Single mutations in a nanobody designed against an HxlR family regulator

The starting design is a 122-residue nanobody (VHH) modelled against an HxlR family transcriptional regulator, or possibly one domain of it, from an unclassified Streptomyces. All structures and binding effects described here are computational predictions, with no experimental measurement behind them.

Target sequence: MTRSRAQDPNVCGVTAAIAVIDGKWKTSLLWLLESGPHRPGELRRRLPGLTEKVLTQALREMAEDGLVRREVHDVLPPKTVYSLTGFGRDLAVAVNPMAEWGHRRLERLREDQGGHEREREREHEAAS

Starting nanobody sequence: QVQLVESGGGLVQAGGSLRLSCAASGLDISNYILGWFRQAPGKEREFVAAIRVSGRTYYADSVKGRFTISRDNSKNTQYLQMNSLKPEDTAVYYCAARLGFGPPSLEYFQYWGQGTQVTVSS

Modelled complex:
């Protein structure tokens, strides 16, 4: 969601929430950061295929959306750590009902596929 | 900050029962998938049971029909009822919690307890 659309009185709250978790990596980053602060290298190691440039951009967008904060610890060498804000943690919890509904949908699809699986199994037995 | 603490382990004869408890603090379990894992000496940690926020349960084949996972959100506690125990159930049992989205692998649990020993004698 663009920042200018946030003032549109017709914008649905669900649309606004989905906009901040769109993209390949943001739900995984939200998940990892929910359990505690992480350094960028730790995030990359936990998410194979995530490049430094893509991670930096994703974290910047999440910070602009108020979900994460970046801290530079004054130690030698300097240490950058990312963590969820309270708002980011609230979002992480809010995603759970959608995941539960999605899982129920997968169960319904599996029941239909189970019928197709049994039919394919009978077909293979007949051909052997 | 976040703590999962197991209790209820101990020594029991084969065929007996134990009930493990896992009390959580620093998080609200009603928002989490909960699980139990176990590790016998010299073996890798293995999945035992899980329960989703919806209440749907999952079990390893080796414990299906004998073990029951449950949750009591009002007490912020999950349980593992273990019946018909066998010597091969001997292990350290760990409770765990994760958010319901993200990687689907069981190895991606976010929070872990310290473990409780269960020993089943013949």
């Amino acid at each position: 969601m663009t920042r200018s659309r946030a003032q549109d009185p017709n914008v649905c709250g669900v649309t606004a929430a989905i906009a901040v978790i769109d993209g390949k990596w943001k739900t995984s980053l939200l998940w990892l950061l929910e359990s505690g602060p992480h350094r960028p290298g730790e995030l990359r190691r936990r998410l194979p295929g995530l490049t430094e440039k893509v991670l930096t951009q994703a974290l910047r967008e999440m910070a602009e959306d108020g979900l994460v904060r970046r801290e530079v610890h004054d130690v030698l060498p300097p240490k950058t750590v990312y963590s969820l804000t309270g708002f980011g943690r609230d979002l992480a919890v809010a995603v759970n009902p959608m995941a539960e509904w999605g899982h129920r949908r997968l169960e319904r699809l599996r029941e239909d596929q189970g019928g197709h699986e049994r039919e394919r199994e009978r077909e293979h037995e007949a051909a052997s | 900050q976040v703590q999962l603490v197991e209790s209820g382990g101990g020594l029991v004869q084969a065929g007996g029962s134990l009930r493990l408890s896992c009390a959580a603090s620093g998080l609200d379990i009603s928002n989490y998938i909960l699980g139990w894992f176990r590790q016998a000496p010299g073996k890798e940690r293995e999945f035992v049971a899980a329960i989703r926020v919806s209440g749907r349960t999952y079990y390893a084949d080796s414990v299906k029909g004998r073990f029951t996972i449950s949750r009591d959100n009002s007490k912020n506690t999950q349980y593992l009822q273990m019946n018909s125990l066998k010597p091969e159930d001997t292990a350290v049992y760990y409770c765990a919690a994760r958010l319901g989205f993200g990687p689907p692998s069981l190895e991606y649990f976010q929070y872990w307890g310290q473990g409780t020993q269960v020993t089943v004698s013949s």

Numbering is sequential along each chain and follows no antibody scheme. The nanobody sits on a helical surface of the target. In CDR1, Asn31 meets target Val93 and Asn96, and Tyr32 hydrogen-bonds to target Glu34. In CDR2, Arg52 and Arg56 form salt bridges with target Glu100 and Glu107, respectively. CDR3 gathers around target Trp31, with the nanobody's Phe101 against a neighbouring hydrophobic patch. Each candidate carries one nanobody mutation and is compared with the working design, the best so far.

Candidate 1. Gln110→Ser shortens a CDR3 residue that packs against target Trp31 and Ser35 and hydrogen-bonds to Glu34 and the Trp31 backbone. Predicted affinity increases, and this becomes the working design. Serine only grazes those residues, while nanobody Leu99 trades contact with target Trp31 for Ala92. Lost hydrogen bonds do not explain a gain, but a smaller residue may let the loop settle more comfortably.

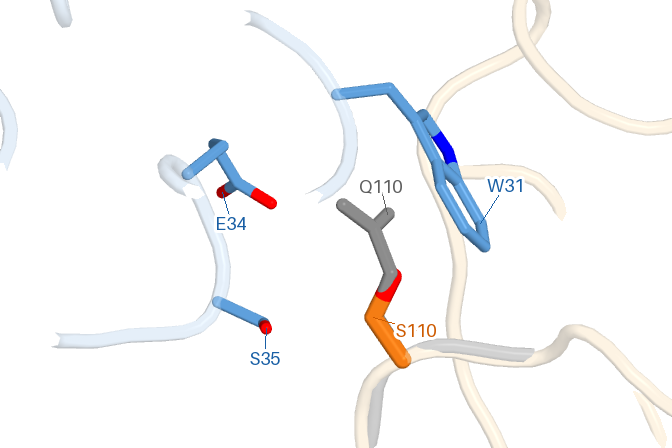
Gln110→Ser beside target Trp31, Glu34 and Ser35, with the old side chain in gray, the new one in orange and target residues in blue. Dashes in these pictures mark polar contacts in a single prediction; some don't hold up in repeat predictions, and the text doesn't count them.

Candidate 2. Arg52→Thr replaces the CDR2 residue that forms a salt bridge with target Glu100, rests on His103 and hydrogen-bonds to the Ser128 backbone. Computed binding goes down. Threonine hardly reaches Glu100, and a new hydrogen bond from nanobody Ser54 to that glutamate apparently cannot replace the charge pair.

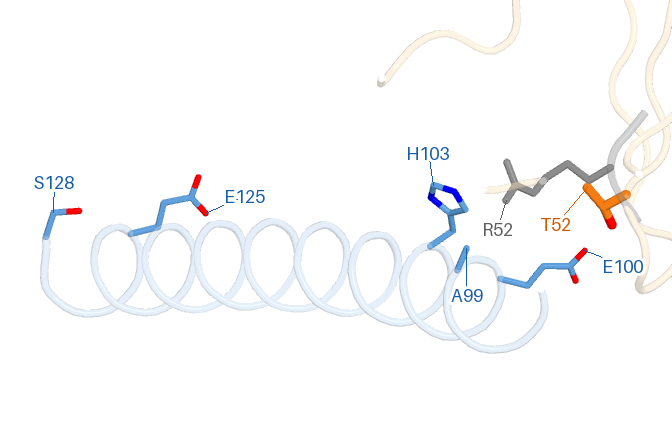
Arg52→Thr with target Glu100, His103 and Ser128.

Candidate 3. Gly100→Ser adds a side chain to a CDR3 residue whose backbone hydrogen-bonds to target Asn96. The modelled interface improves, and the mutation joins Ser110 in the working design. Serine keeps the backbone bond, adds hydrogen bonds to target Asn96 and Glu100, and packs against the latter. Its small hydroxyl group seems well sized for this polar site.

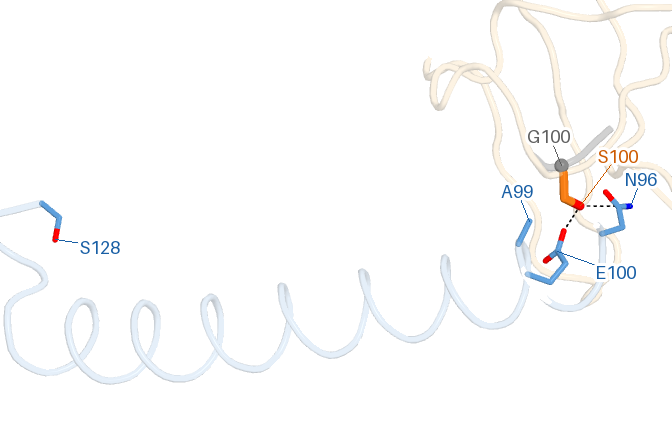
Gly100→Ser with target Asn96, Ala99 and Glu100.

Candidate 4. Phe101→Asp exchanges the CDR3 ring lying against target Leu30, Trp31, Ala92 and Val95 for a carboxylate. The candidate ranks far worse and cannot be placed reliably on the target. A short, charged side chain would probably leave the hydrophobic patch unfilled and be costly to strip of water.

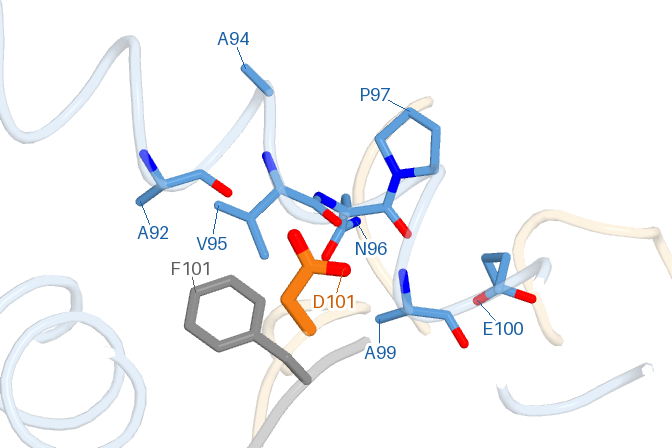
Phe101→Asp, laid onto the working design's pose, with target Ala92, Val95 and Asn96.

Candidate 5. Asn31→Tyr enlarges a CDR1 residue that hydrogen-bonds through its backbone to target Asn96. Predicted affinity is essentially unchanged, and Asn31 stays. Tyrosine preserves the bond and packs on target Val93, which suggests that the backbone matters more here than the side chain.

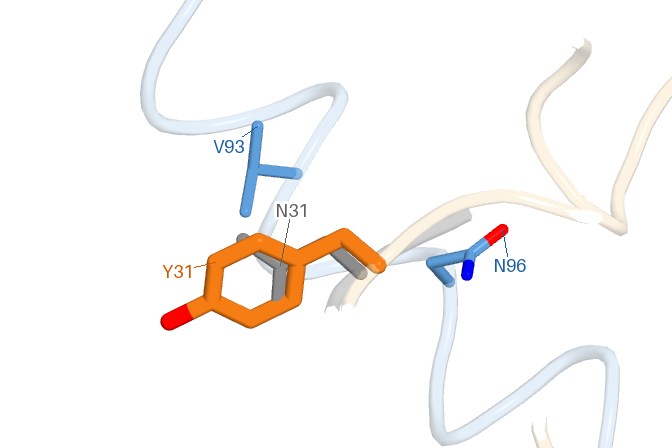
Nanobody Asn31→Tyr with target Val93 and Asn96.

Candidate 6. Arg52→Leu puts a hydrocarbon side chain in place of the arginine that pairs with target Glu100 and both packs on and hydrogen-bonds to His103. Computed binding goes down sharply. Leucine makes only slight contact with Glu100, and nanobody Ser100 loses a hydrogen bond to target Asn96. Together with the threonine result, this points to a need for arginine's reach and positive charge.

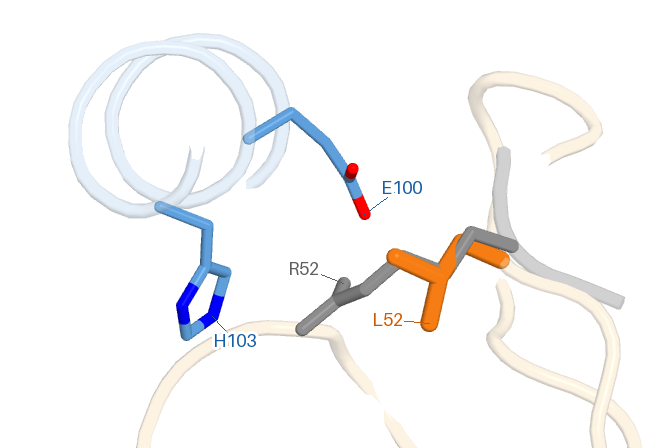
Arg52→Leu with target Glu100 and His103.

Candidate 7. Ser100→His introduces a ring where serine hydrogen-bonds to target Asn96 and Glu100. The modelled interface deteriorates severely, leaving no dependable pose. A site that accommodates glycine and serine is probably too tight for histidine.

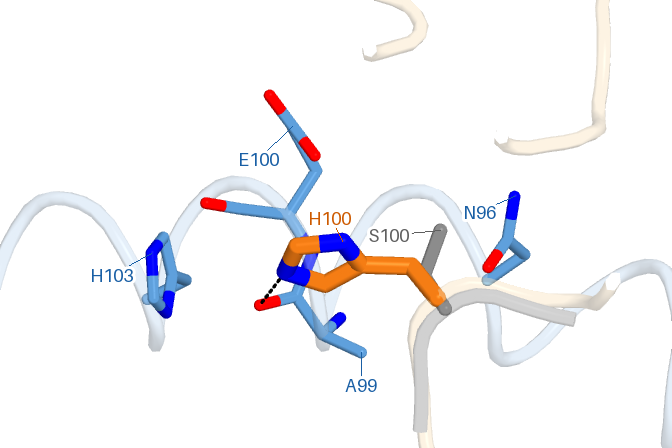
Ser100→His with target Asn96, Ala99, Glu100 and His103.

Candidate 8. Ser54→Thr adds a methyl group to a CDR2 residue that only brushes target Glu100. The candidate ranks about level with the working design and is not adopted. Threonine is just as peripheral, so the methyl seems to have little to act on.

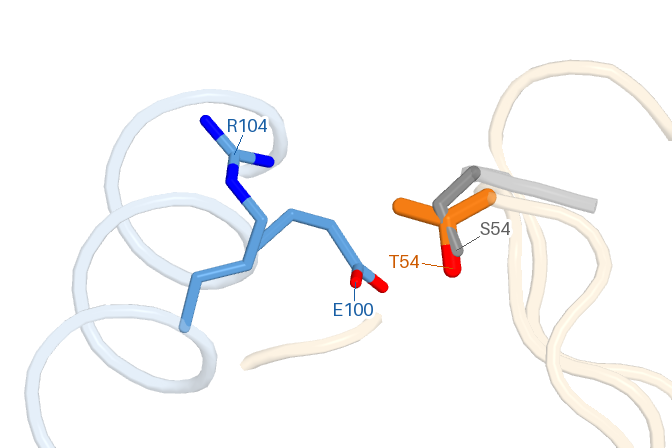
Ser54→Thr with target Glu100 and Arg104.

Candidate 9. Ser110→Arg places a long, positive side chain where serine lightly touches target Trp31, Glu34 and Ser35. The mutation is predicted to weaken binding greatly. Arginine packs on Trp31 and Ser35 and hydrogen-bonds to Ser35, but it also approaches target Arg46, and the pose shifts. Bulk and charge repulsion may both contribute.

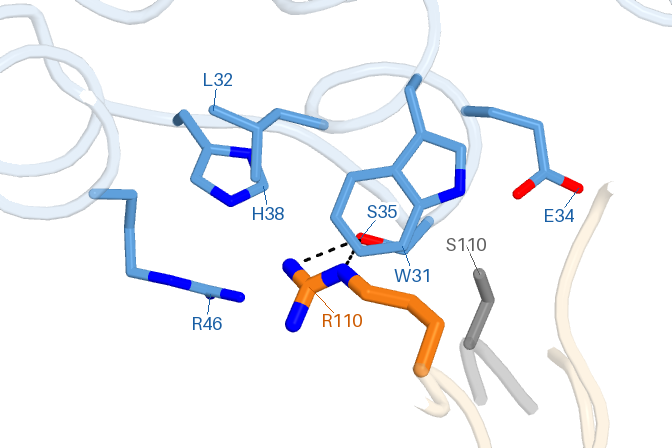
Ser110→Arg with target Trp31, Ser35 and Arg46.

Candidate 10. Arg98→Lys keeps the charge of a CDR3 residue that packs on target Trp31. Predicted affinity decreases steeply. Lysine all but loses the contact, suggesting that arginine's broad, flat guanidinium group suits the tryptophan in a way that charge alone does not.

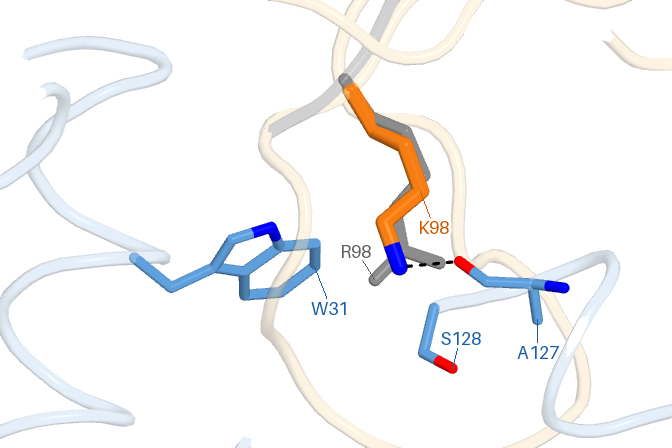
Arg98→Lys with target Trp31, Ala127 and Ser128.

Candidate 11. Leu99→Ser shrinks a CDR3 side chain packed against target Glu34, Ala92 and Asn96. Computed binding goes down by a wide margin. Serine hydrogen-bonds to Glu34, and some packing appears elsewhere. However, nanobody Tyr32 and Ser100 lose hydrogen bonds to target Glu34 and Asn96, respectively, and nanobody Arg98 leaves target Trp31. Leucine's bulk probably braces its neighbours as well as filling space.

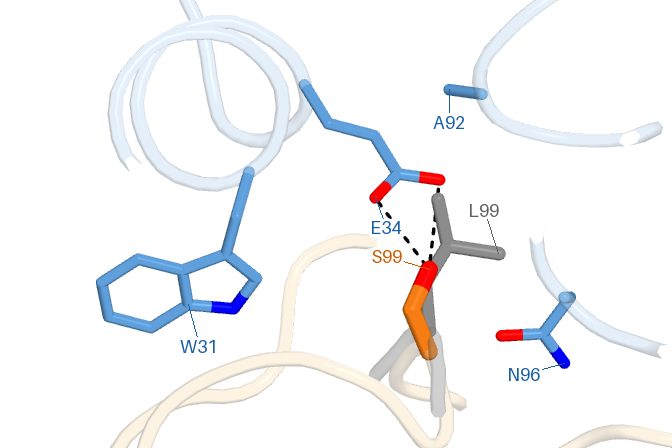
Leu99→Ser with target Trp31, Glu34, Ala92 and Asn96.

Candidate 12. Ile33→Asn makes polar a CDR1 residue that has only marginal contact with target Glu100. This candidate ranks much worse. The pose shifts, and nanobody Arg52, Tyr58 and Arg98 pick up contacts with the target's C-terminal tail, which the asparagine also grazes. These contacts do not explain the loss; isoleucine may support the nanobody's own loops.

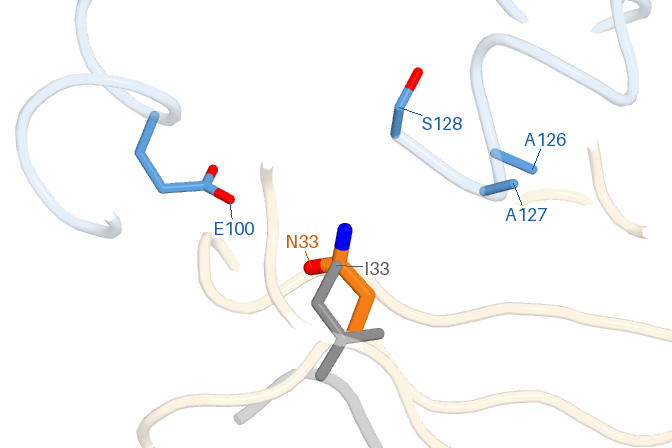
Ile33→Asn with target Glu100, Ala126, Ala127 and Ser128.

Candidate 13. Ser110→Glu puts a negative charge at the position skimming target Trp31, Glu34 and Ser35. Predicted affinity decreases. Glutamate packs on Trp31 and Ser35, hydrogen-bonds to Ser35 and even forms a salt bridge with target Arg46. Since glutamine, arginine and glutamate all trail serine, small size appears to count for more than added contacts, although charge may explain why arginine fares worse than glutamate.

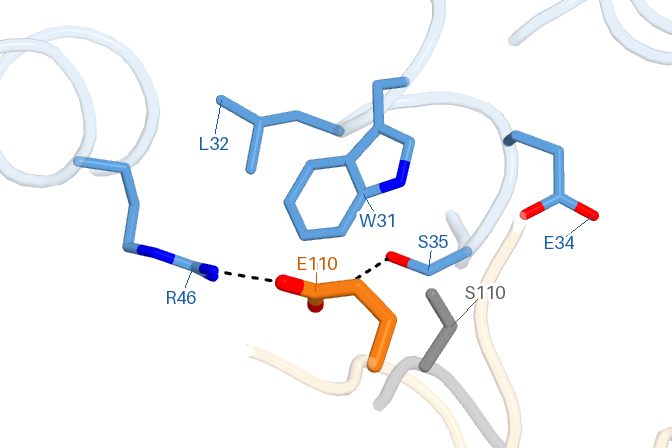
Ser110→Glu with target Trp31, Ser35 and Arg46.

Candidate 14. Ser54→Asp makes acidic the residue at the fringe of target Glu100. Computed binding hardly moves, and Ser54 is retained. Aspartate lies near the like charge of Glu100, while nanobody Phe101 gains contact with target Thr27. The position may be exposed enough for water to screen the repulsion.

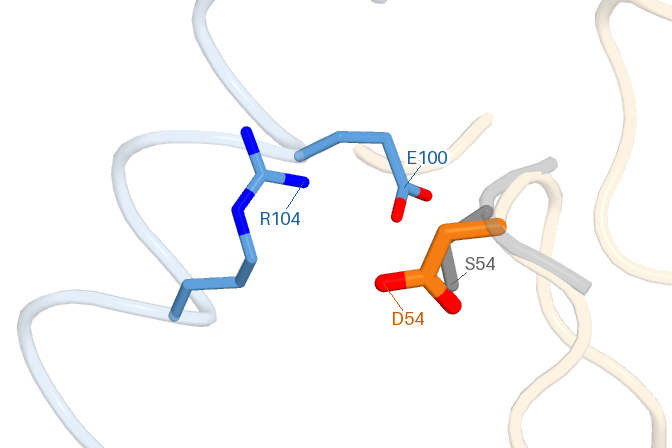
Ser54→Asp with target Glu100 and Arg104.

Candidate 15. Tyr32→Pro replaces the CDR1 side chain that packs on and hydrogen-bonds to target Glu34. The mutation is predicted to weaken binding drastically, and no trustworthy pose emerges. Proline cannot donate that hydrogen bond and may also distort the loop, two effects this candidate cannot separate.

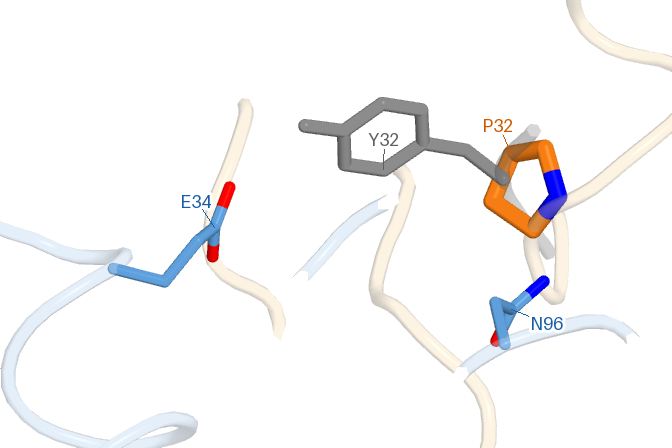
Tyr32→Pro with target Glu34 and Asn96.

Candidate 16. Phe101→Tyr adds a hydroxyl to the ring packed against target Leu30, Trp31, Ala92 and Val95. Computed binding goes up, and the mutation enters the working design. The pose shifts, and tyrosine gives up target Leu30 but reaches Thr27, Asn96 and Ala99. It keeps the position's backbone hydrogen bond to target Trp31 and adds a bond to the Ala92 backbone. The likely advantage is a polar anchor gained without sacrificing aromatic packing.

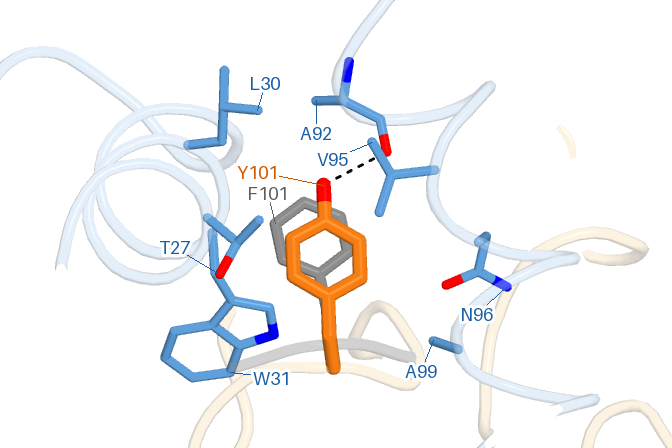
Phe101→Tyr with target Thr27, Leu30, Trp31, Ala92, Val95, Asn96 and Ala99.

The best design overall is candidate 16, which combines Gln110→Ser, Gly100→Ser and Phe101→Tyr. It ranks far better than the starting design, and its interface is predicted with moderate confidence.

Final nanobody sequence: QVQLVESGGGLVQAGGSLRLSCAASGLDISNYILGWFRQAPGKEREFVAAIRVSGRTYYADSVKGRFTISRDNSKNTQYLQMNSLKPEDTAVYYCAARLSYGPPSLEYFSYWGQGTQVTVSS

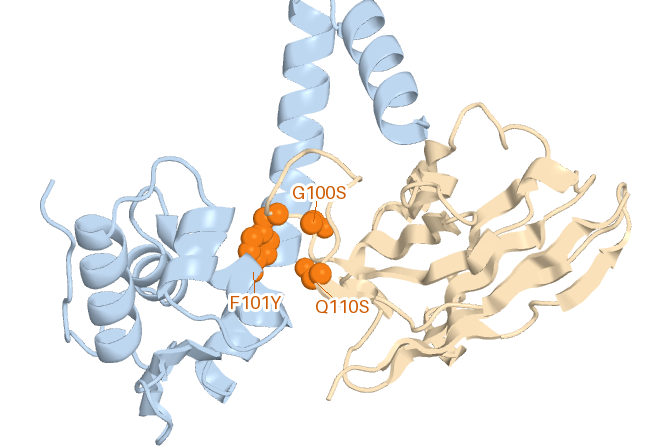
The whole final complex, with the target in pale blue, the nanobody in pale orange and the side chains that differ from the start as orange spheres.

Against this target, the predictions favor an aromatic residue at nanobody position 101, preferably tyrosine, on the patch around target Trp31, Ala92 and Val95. Beside it, they favor arginine at 98, leucine's hydrophobic bulk at 99 and a small hydrogen-bonding serine at 100. Nanobody Arg52 and Tyr32 suit target Glu100 and Glu34, respectively, and Ile33 is worth keeping despite its slight contact. Nanobody Val53, Arg56, Pro103 and Tyr111 also contribute contacts but are untested, while positions 31 and 54 tolerate the substitutions tried. The predictions disfavor aspartate in the hydrophobic patch, loss of the positive charge at 52, proline at 32, a bulky residue at 100 and long side chains at 110, even those that add hydrogen bonds or a salt bridge.